# A minibinder against a Bacillales tyrosine kinase

The surface this minibinder covers consists of an exposed β-strand edge and the helices flanking it. It belongs to a non-specific protein-tyrosine kinase from Bacillales. The 68-residue binder lays its second strand along that edge, while its other strands and its helix meet the surrounding side chains.

Target sequence: MLRLNDMLITESNPSSYISESFRSLRTYIRQQVVGQKDRGTVLLLTSPESGAGKTTMIANIGVSFAQEGKKVALVDCNLHKPALHEIFGMENTGGLSAYLRGGASSKSIVRHGGLELSVVPGGDSLYNAADLLGSERMAELLEELKREYDIILLDSAPALNYTDARLIAGLTDGVILVAKHGRTKREDLRKTKQLMEQASATLVGIVMNQVK

Starting binder: NNDDDLIKVVFIIPYEFEGRRYLFALIGKYKTMEEVEAGLKAFKKQVKSFFDDEGPDDNMEVDVFIFN

This is the structural model for those sequences.
Amino acid sequence: MLRLNDMLITESNPSSYISESFRSLRTYIRQQVVGQKDRGTVLLLTSPESGAGKTTMIANIGVSFAQEGKKVALVDCNLHKPALHEIFGMENTGGLSAYLRGGASSKSIVRHGGLELSVVPGGDSLYNAADLLGSERMAELLEELKREYDIILLDSAPALNYTDARLIAGLTDGVILVAKHGRTKREDLRKTKQLMEQASATLVGIVMNQVK
Amino acid sequence: NNDDDLIKVVFIIPYEFEGRRYLFALIGKYKTMEEVEAGLKAFKKQVKSFFDDEGPDDNMEVDVFIFN
Repeated sequence: MLRLNDMLITESNPSSYISESFRSLRTYIRQQVVGQKDRGTVLLLTSPESGAGKTTMIANIGVSFAQEGKKVALVDCNLHKPALHEIFGMENTGGLSAYLRGGASSKSIVRHGGLELSVVPGGDSLYNAADLLGSERMAELLEELKREYDIILLDSAPALNYTDARLIAGLTDGVILVAKHGRTKREDLRKTKQLMEQASATLVGIVMNQVK
Repeated sequence: NNDDDLIKVVFIIPYEFEGRRYLFALIGKYKTMEEVEAGLKAFKKQVKSFFDDEGPDDNMEVDVFIFN
């Protein structure tokens, strides 16, 4: 179980290697997203396969933007294996799945994650997660979040194993691919890029993570 | 378990292709500077191959951040 104080960038560790790495990355991500000034930016992070460290990366990118003073929302769209709640030490109850089924309001599913950062956990597992993630109700949630937050980061299921990511991708302002440095095949990266483009998404970056 | 002994790096290539801007980044950890250099070469190769060898060449400039 990951705890916020043990595993994430905090204000008390601003000069740590992890903090500096994500400050560098944050600066370049901001440059890639040419501003829609009146609305927040929605970015999807996905990966060809599992195990790339994507969820931790999303959390650290989000914390880094929040430390800069941005209002940040992290949304766990990996309804097959949600993990954001573990990183932030919160319950995985209600969440995105409850909202998508129509039983919860958008405000009731948002949890405080510290700083100006909010987290929407994935919630209980769903048998038809992909259909719900591609639904009009999902689009409505993202529009509401864009009115309240500067940056919205979506965690997702692996793109080559599930259709979830490409169903969401068309609703976003950009997609960042997370890959295993030296292990993810060129062919898999290219196929993932093609799937995102076929979903009318804009690929804005590829972040390669050196995993063990 | 000697994560504190590793050389931590961030490599960044901002690249424009066909009117679109892309960000390529690597967050990595290496035991030696020789391994950092090999990792940089591998990263550049991955970026180039993403564009079917129509991307930046082997002399592309990479923003390199190294942390001890």

Every structure and binding outcome here is computed, and none was measured. Each candidate adds mutations to the incumbent, the best design so far.

## 1. I12R/A25V/F43L

Q: Binder I12 (strand 1) touches target S24 and Y28, A25 (strand 2) pairs with the target's strand beside V207, and F43 (helix) meets target M208. With I12R/A25V/F43L, would the binder hold on more firmly?

A: No, less firmly, by prediction. No reliable pose emerges, so contacts cannot explain the loss or single out a mutation. The starting design stays.

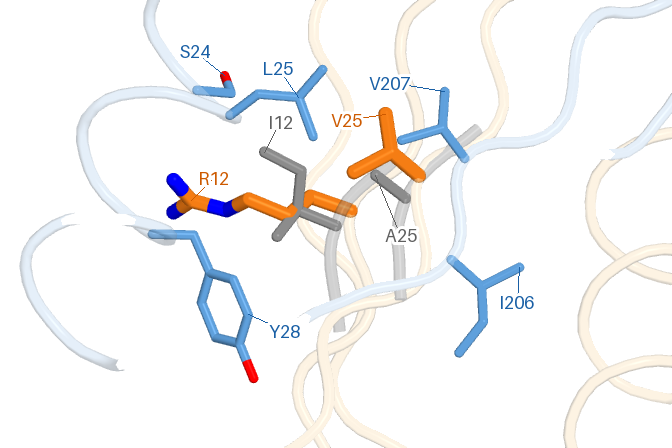
A25V and I12R near target S24, Y28 and V207, with old side chains gray, new ones orange and target residues blue. Here and below, any dashes link polar atoms that lie close in one sampled model; the discussion ignores those that don't recur across predictions.

## 2. G28A

Q: Binder G28, in strand 2, only grazes target Y17 and Q210. If I introduce G28A, does binding go down?

A: No, predicted binding holds steady. Alanine rests against target Q210, while binder S49 loses target R186. The added methyl seems to offer little here, and it is not kept.

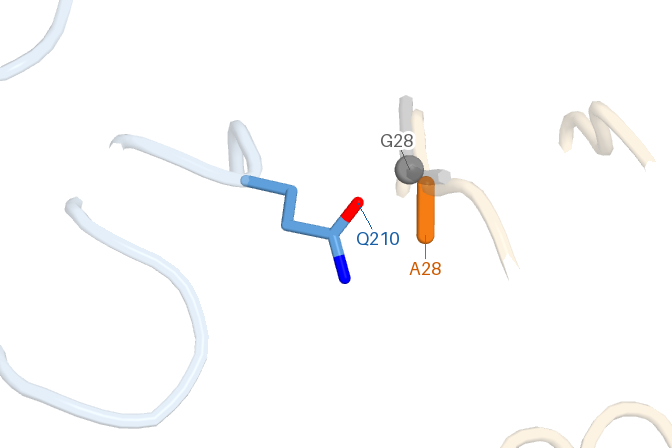
G28A beside target Q210.

## 3. K8Y/L26A/S49D

Q: Binder K8 (strand 1) touches target Y17, L26 (strand 2) touches target H181 and M208, and S49 (helix) touches target R186. Which way does affinity move with K8Y/L26A/S49D?

A: Nowhere; the computed affinity stays put, as does the incumbent. Tyrosine reaches target Y17 and I18, and aspartate forms a salt bridge with R186, but alanine scarcely reaches M208. Gains and losses may cancel.

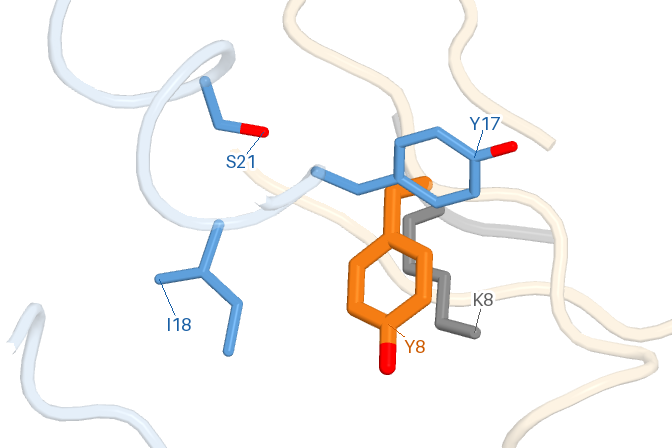
K8Y with target Y17, I18 and S21.

## 4. I27F

Q: Binder I27, in strand 2, lies against target F22 and M57 and shares backbone hydrogen bonds with M208 and Q210. What happens to binding with I27F?

A: Binding is predicted to improve. Phenylalanine keeps those contacts and adds target S21, L25 and V207. The larger ring probably fills this mostly hydrophobic pocket more completely. This candidate becomes the incumbent.

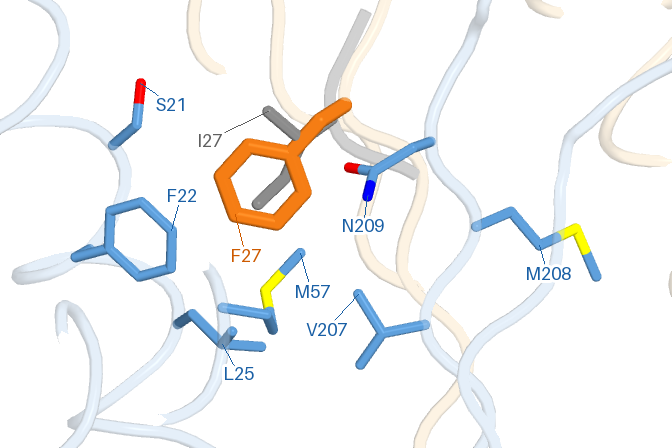
I27F among target S21, F22, L25, M57 and V207.

## 5. K29E/S49A

Q: Binder K29 (strand 2) and S49 (helix) make backbone hydrogen bonds to target Q210 and R190, respectively. Is K29E/S49A a gain or a loss?

A: Seemingly neither; the prediction is a wash. Glutamate keeps its backbone bond and pairs with target K212, while alanine touches R186. An exposed salt bridge may earn little in competition with water. Neither mutation is retained.

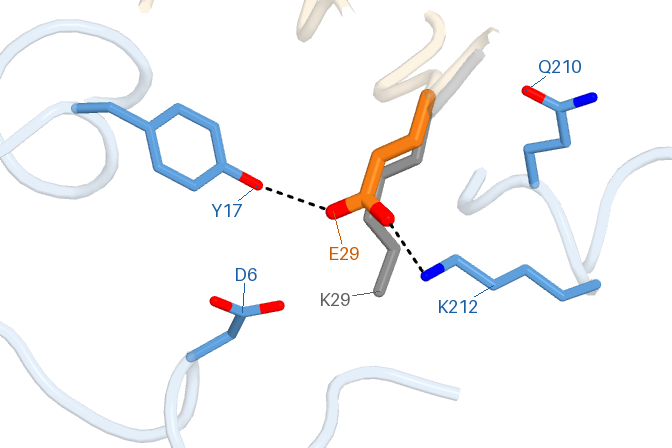
K29E near target Q210 and K212.

## 6. P14N

Q: Binder P14, in strand 1, leans on target Y28. Had the binder carried P14N, would it hold on more firmly?

A: Yes, more firmly, as modelled. Asparagine hydrogen-bonds to target Q32, and nearby binder R21 loses its bond to target Q31. A polar side chain plausibly suits these glutamines, and removing proline may also ease the strand. P14N is carried forward.

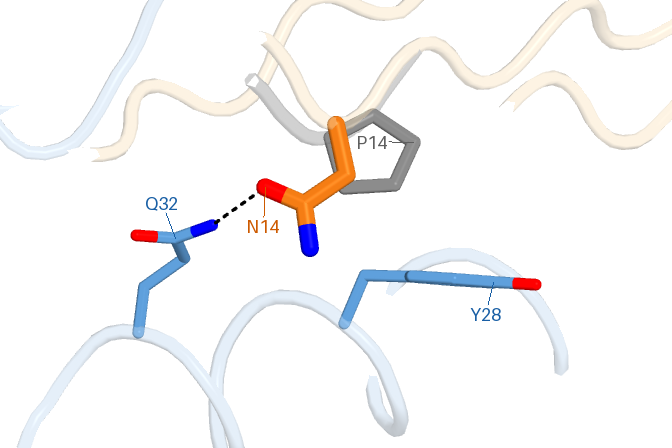
P14N beside target Y28 and Q32.

## 7. F51N

Q: Binder F51, in the helix, just brushes target K193. If I introduce F51N, does binding go down?

A: Yes, predicted binding drops sharply. Asparagine hydrogen-bonds to K193, but contacts shift elsewhere, with binder F27 losing target S21 and L25. The contacts do not readily explain so large a loss; perhaps the ring supports the binder's own fold. The incumbent stands.

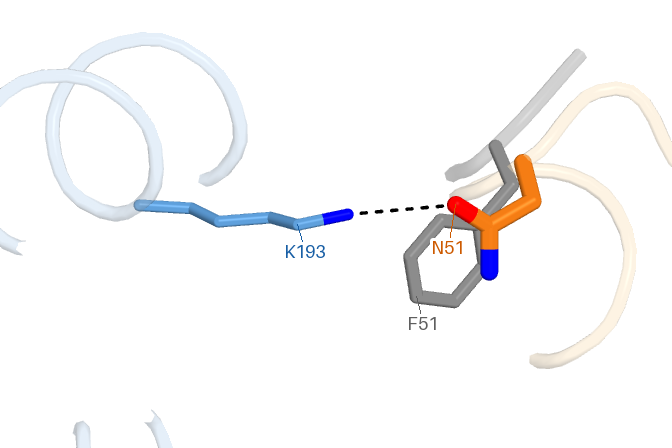
F51N beside target K193.

## 8. G28A/S49D

Q: Binder G28 hardly reaches target Q210, and binder S49 hydrogen-bonds to target R186 and R190. Which way does affinity move with G28A/S49D?

A: Upward, by prediction, and both mutations stay. Alanine meets target Q210, while aspartate forms a salt bridge with R186 and keeps the backbone bond to R190. An acid plausibly suits these arginines. Each mutation appeared earlier in a level candidate, however, so the benefit may depend on their pairing or on the surrounding sequence.

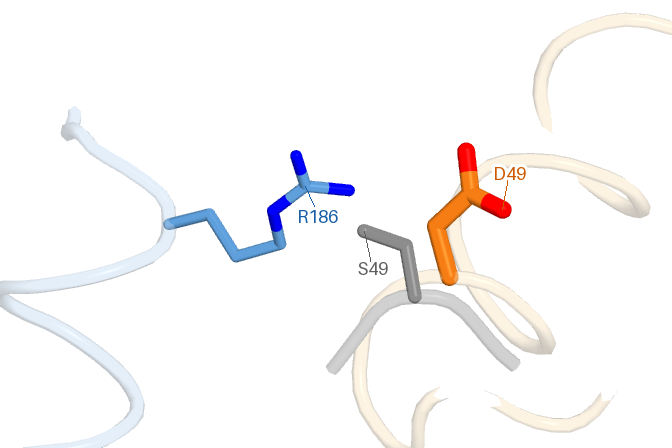
S49D beside target R186.

## 9. N14R/Q46E/F67Y

Q: Binder N14 contacts target Y28, Q31 and Q32, Q46 (helix) touches target M208, and F67 (strand 3) touches target Y17 and I18. What happens with N14R/Q46E/F67Y?

A: Modelled binding improves, giving a new incumbent. Arginine keeps target Y28 and Q31, and glutamate hydrogen-bonds to H181. Tyrosine lies across target Y17, E20 and S21, bonding to S24 and the E20 backbone. The new polar contacts may help, but this comparison cannot divide the credit.

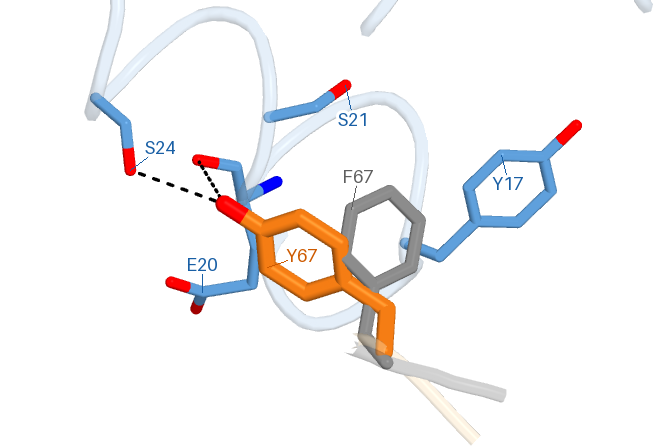
F67Y with target Y17, E20, S21 and S24, the old binder overlaid on the new pose.

## 10. Y67Q

Q: Binder Y67 covers target Y17, E20 and S21 and hydrogen-bonds to E20 and S24. Is Y67Q a gain or a loss?

A: Apparently neither, in the prediction. Glutamine retains only target Y17, while binder V10 and I12 pick up contacts on the same helix. Either these compensate or the tyrosine contributes little. The incumbent remains.

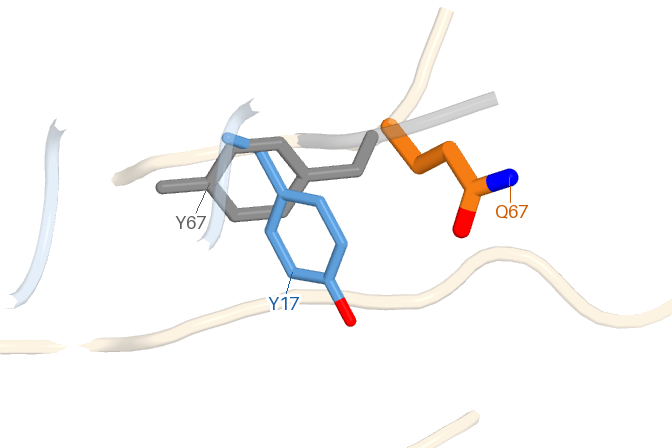
Y67Q beside target Y17, the old binder overlaid on the new pose.

## 11. R14L/F50D

Q: Binder R14 contacts target Y28 and Q31, while F50, in the binder's helix, nestles among target L189, R190, K193 and I206. Would R14L/F50D give a firmer hold?

A: No, a weaker hold is expected, and both are dropped. Leucine keeps target Y28 but loses the Q31 bond. Aspartate trades the ring's packing for a salt bridge with target R186. Lost hydrophobic contact is a plausible cause, though either mutation could be responsible.

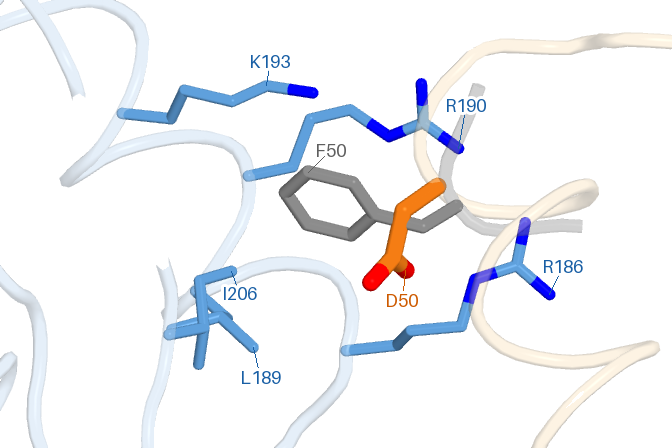
F50D among target R186, L189, R190, K193 and I206.

## 12. M33K/Y67F

Q: Binder M33, in the helix, has no lasting target contact, while binder Y67 hydrogen-bonds to target E20 and S24. If I introduce M33K/Y67F, does binding go down?

A: No, computed binding holds steady. Lysine also finds no steady partner, and phenylalanine still covers target Y17, E20 and S21 without the hydrogen bonds. That packing may suffice. The incumbent is unchanged.

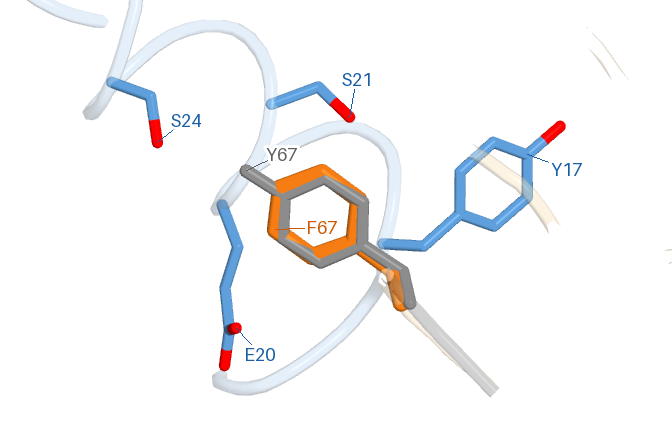
Y67F against target Y17, E20, S21 and S24.

## 13. F27V

Q: Binder F27 sits among target S21, F22, L25, M57, V207 and N209. Which way does affinity move with F27V?

A: Steeply downward, by prediction. Valine preserves the backbone bonds to target M208 and Q210 but loses all the side-chain packing. It is probably too short for the pocket, consistent with phenylalanine outranking isoleucine. F27 stays.

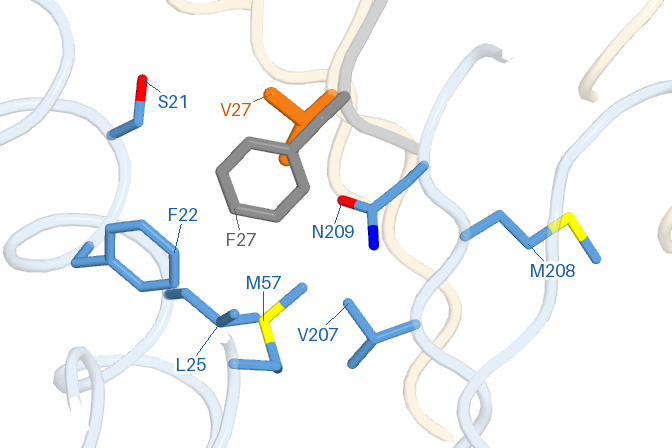
F27V among target F22, L25, M57 and V207.

## 14. Y67F

Q: Binder Y67 lies along the target helix, hydrogen-bonding to E20 and S24. What happens with Y67F alone?

A: Binding is expected to stay level, so Y67 is kept. The ring retains target Y17, E20 and S21, and the hydroxyl appears dispensable. Candidate 9's gain therefore more likely comes from N14R, Q46E or both.

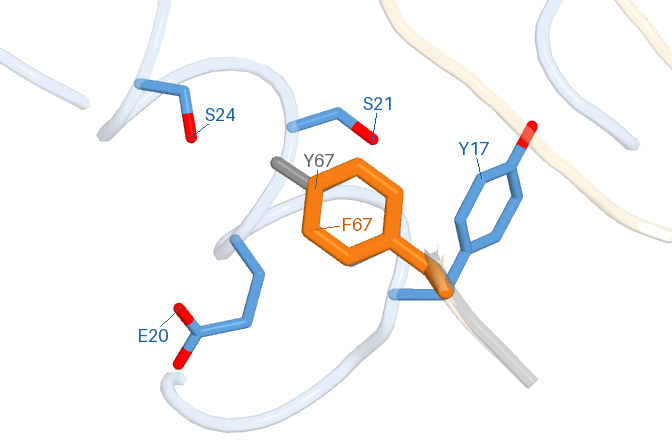
Y67F alongside target Y17, E20, S21 and S24.

## 15. F27I/F51H

Q: Binder F27 fills the pocket around target F22 and M57, while binder F51 only skims target K193. Is F27I/F51H a gain or a loss?

A: A large predicted loss, and the incumbent stands. Isoleucine keeps the backbone bonds but packs against only target F22 and M57, and histidine makes no steady target contact. Binder L23 also loses its backbone bond to target V204. Earlier single mutations at both positions suggest that each may contribute.

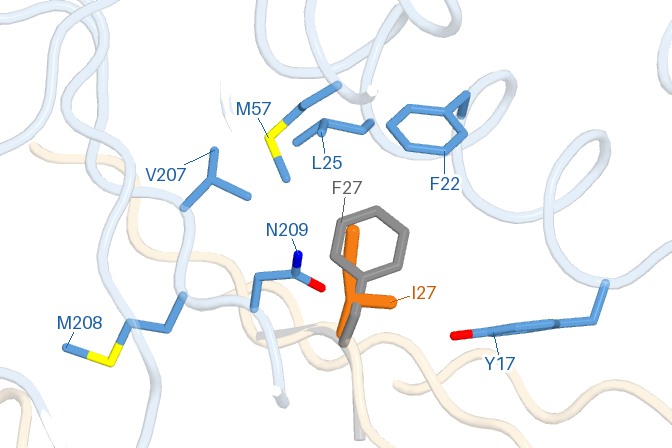
F27I among target F22, L25, M57 and V207.

## The overall best design

Candidate 9 finishes on top, with far better predicted binding than the start. It differs from the start by P14R/I27F/G28A/Q46E/S49D/F67Y.

Final binder: NNDDDLIKVVFIIRYEFEGRRYLFALFAKYKTMEEVEAGLKAFKKEVKDFFDDEGPDDNMEVDVFIYN

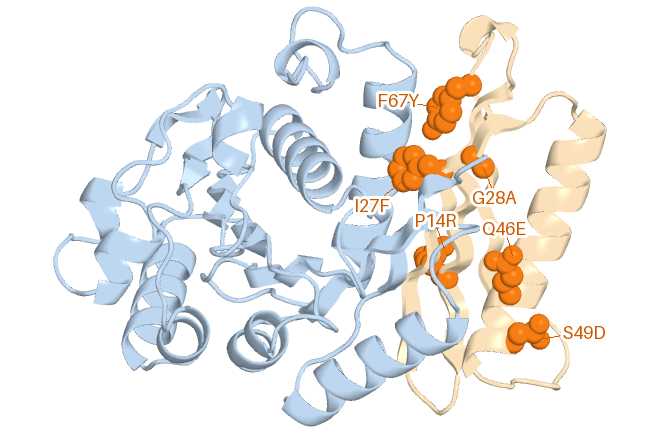
The final complex, with the target pale blue, the binder pale orange and side chains that differ from the start as orange spheres.

## What this target wants

The predictions favor a binder strand whose positions 23, 25 and 27 pair with the target backbone from V204 to Q210. The clearest side-chain preference is at binder position 27, where a large aromatic ring outranks isoleucine and valine in the pocket around target F22, L25 and M57.

Around that core, they favor a polar residue over proline at binder position 14, facing target Q31 and Q32. The best design also has alanine at 28 and acids at 46 and 49, the acids facing target H181 and R186, although these appear in gains only alongside other mutations. Binder position 67 tolerates tyrosine, phenylalanine or glutamine.

The predictions also favor keeping phenylalanine at binder position 51 and, less certainly, at 50. Avoid shrinking residue 27, combining I12R/A25V/F43L, or trading those helix rings for small polar side chains, even when the trade adds a hydrogen bond or salt bridge.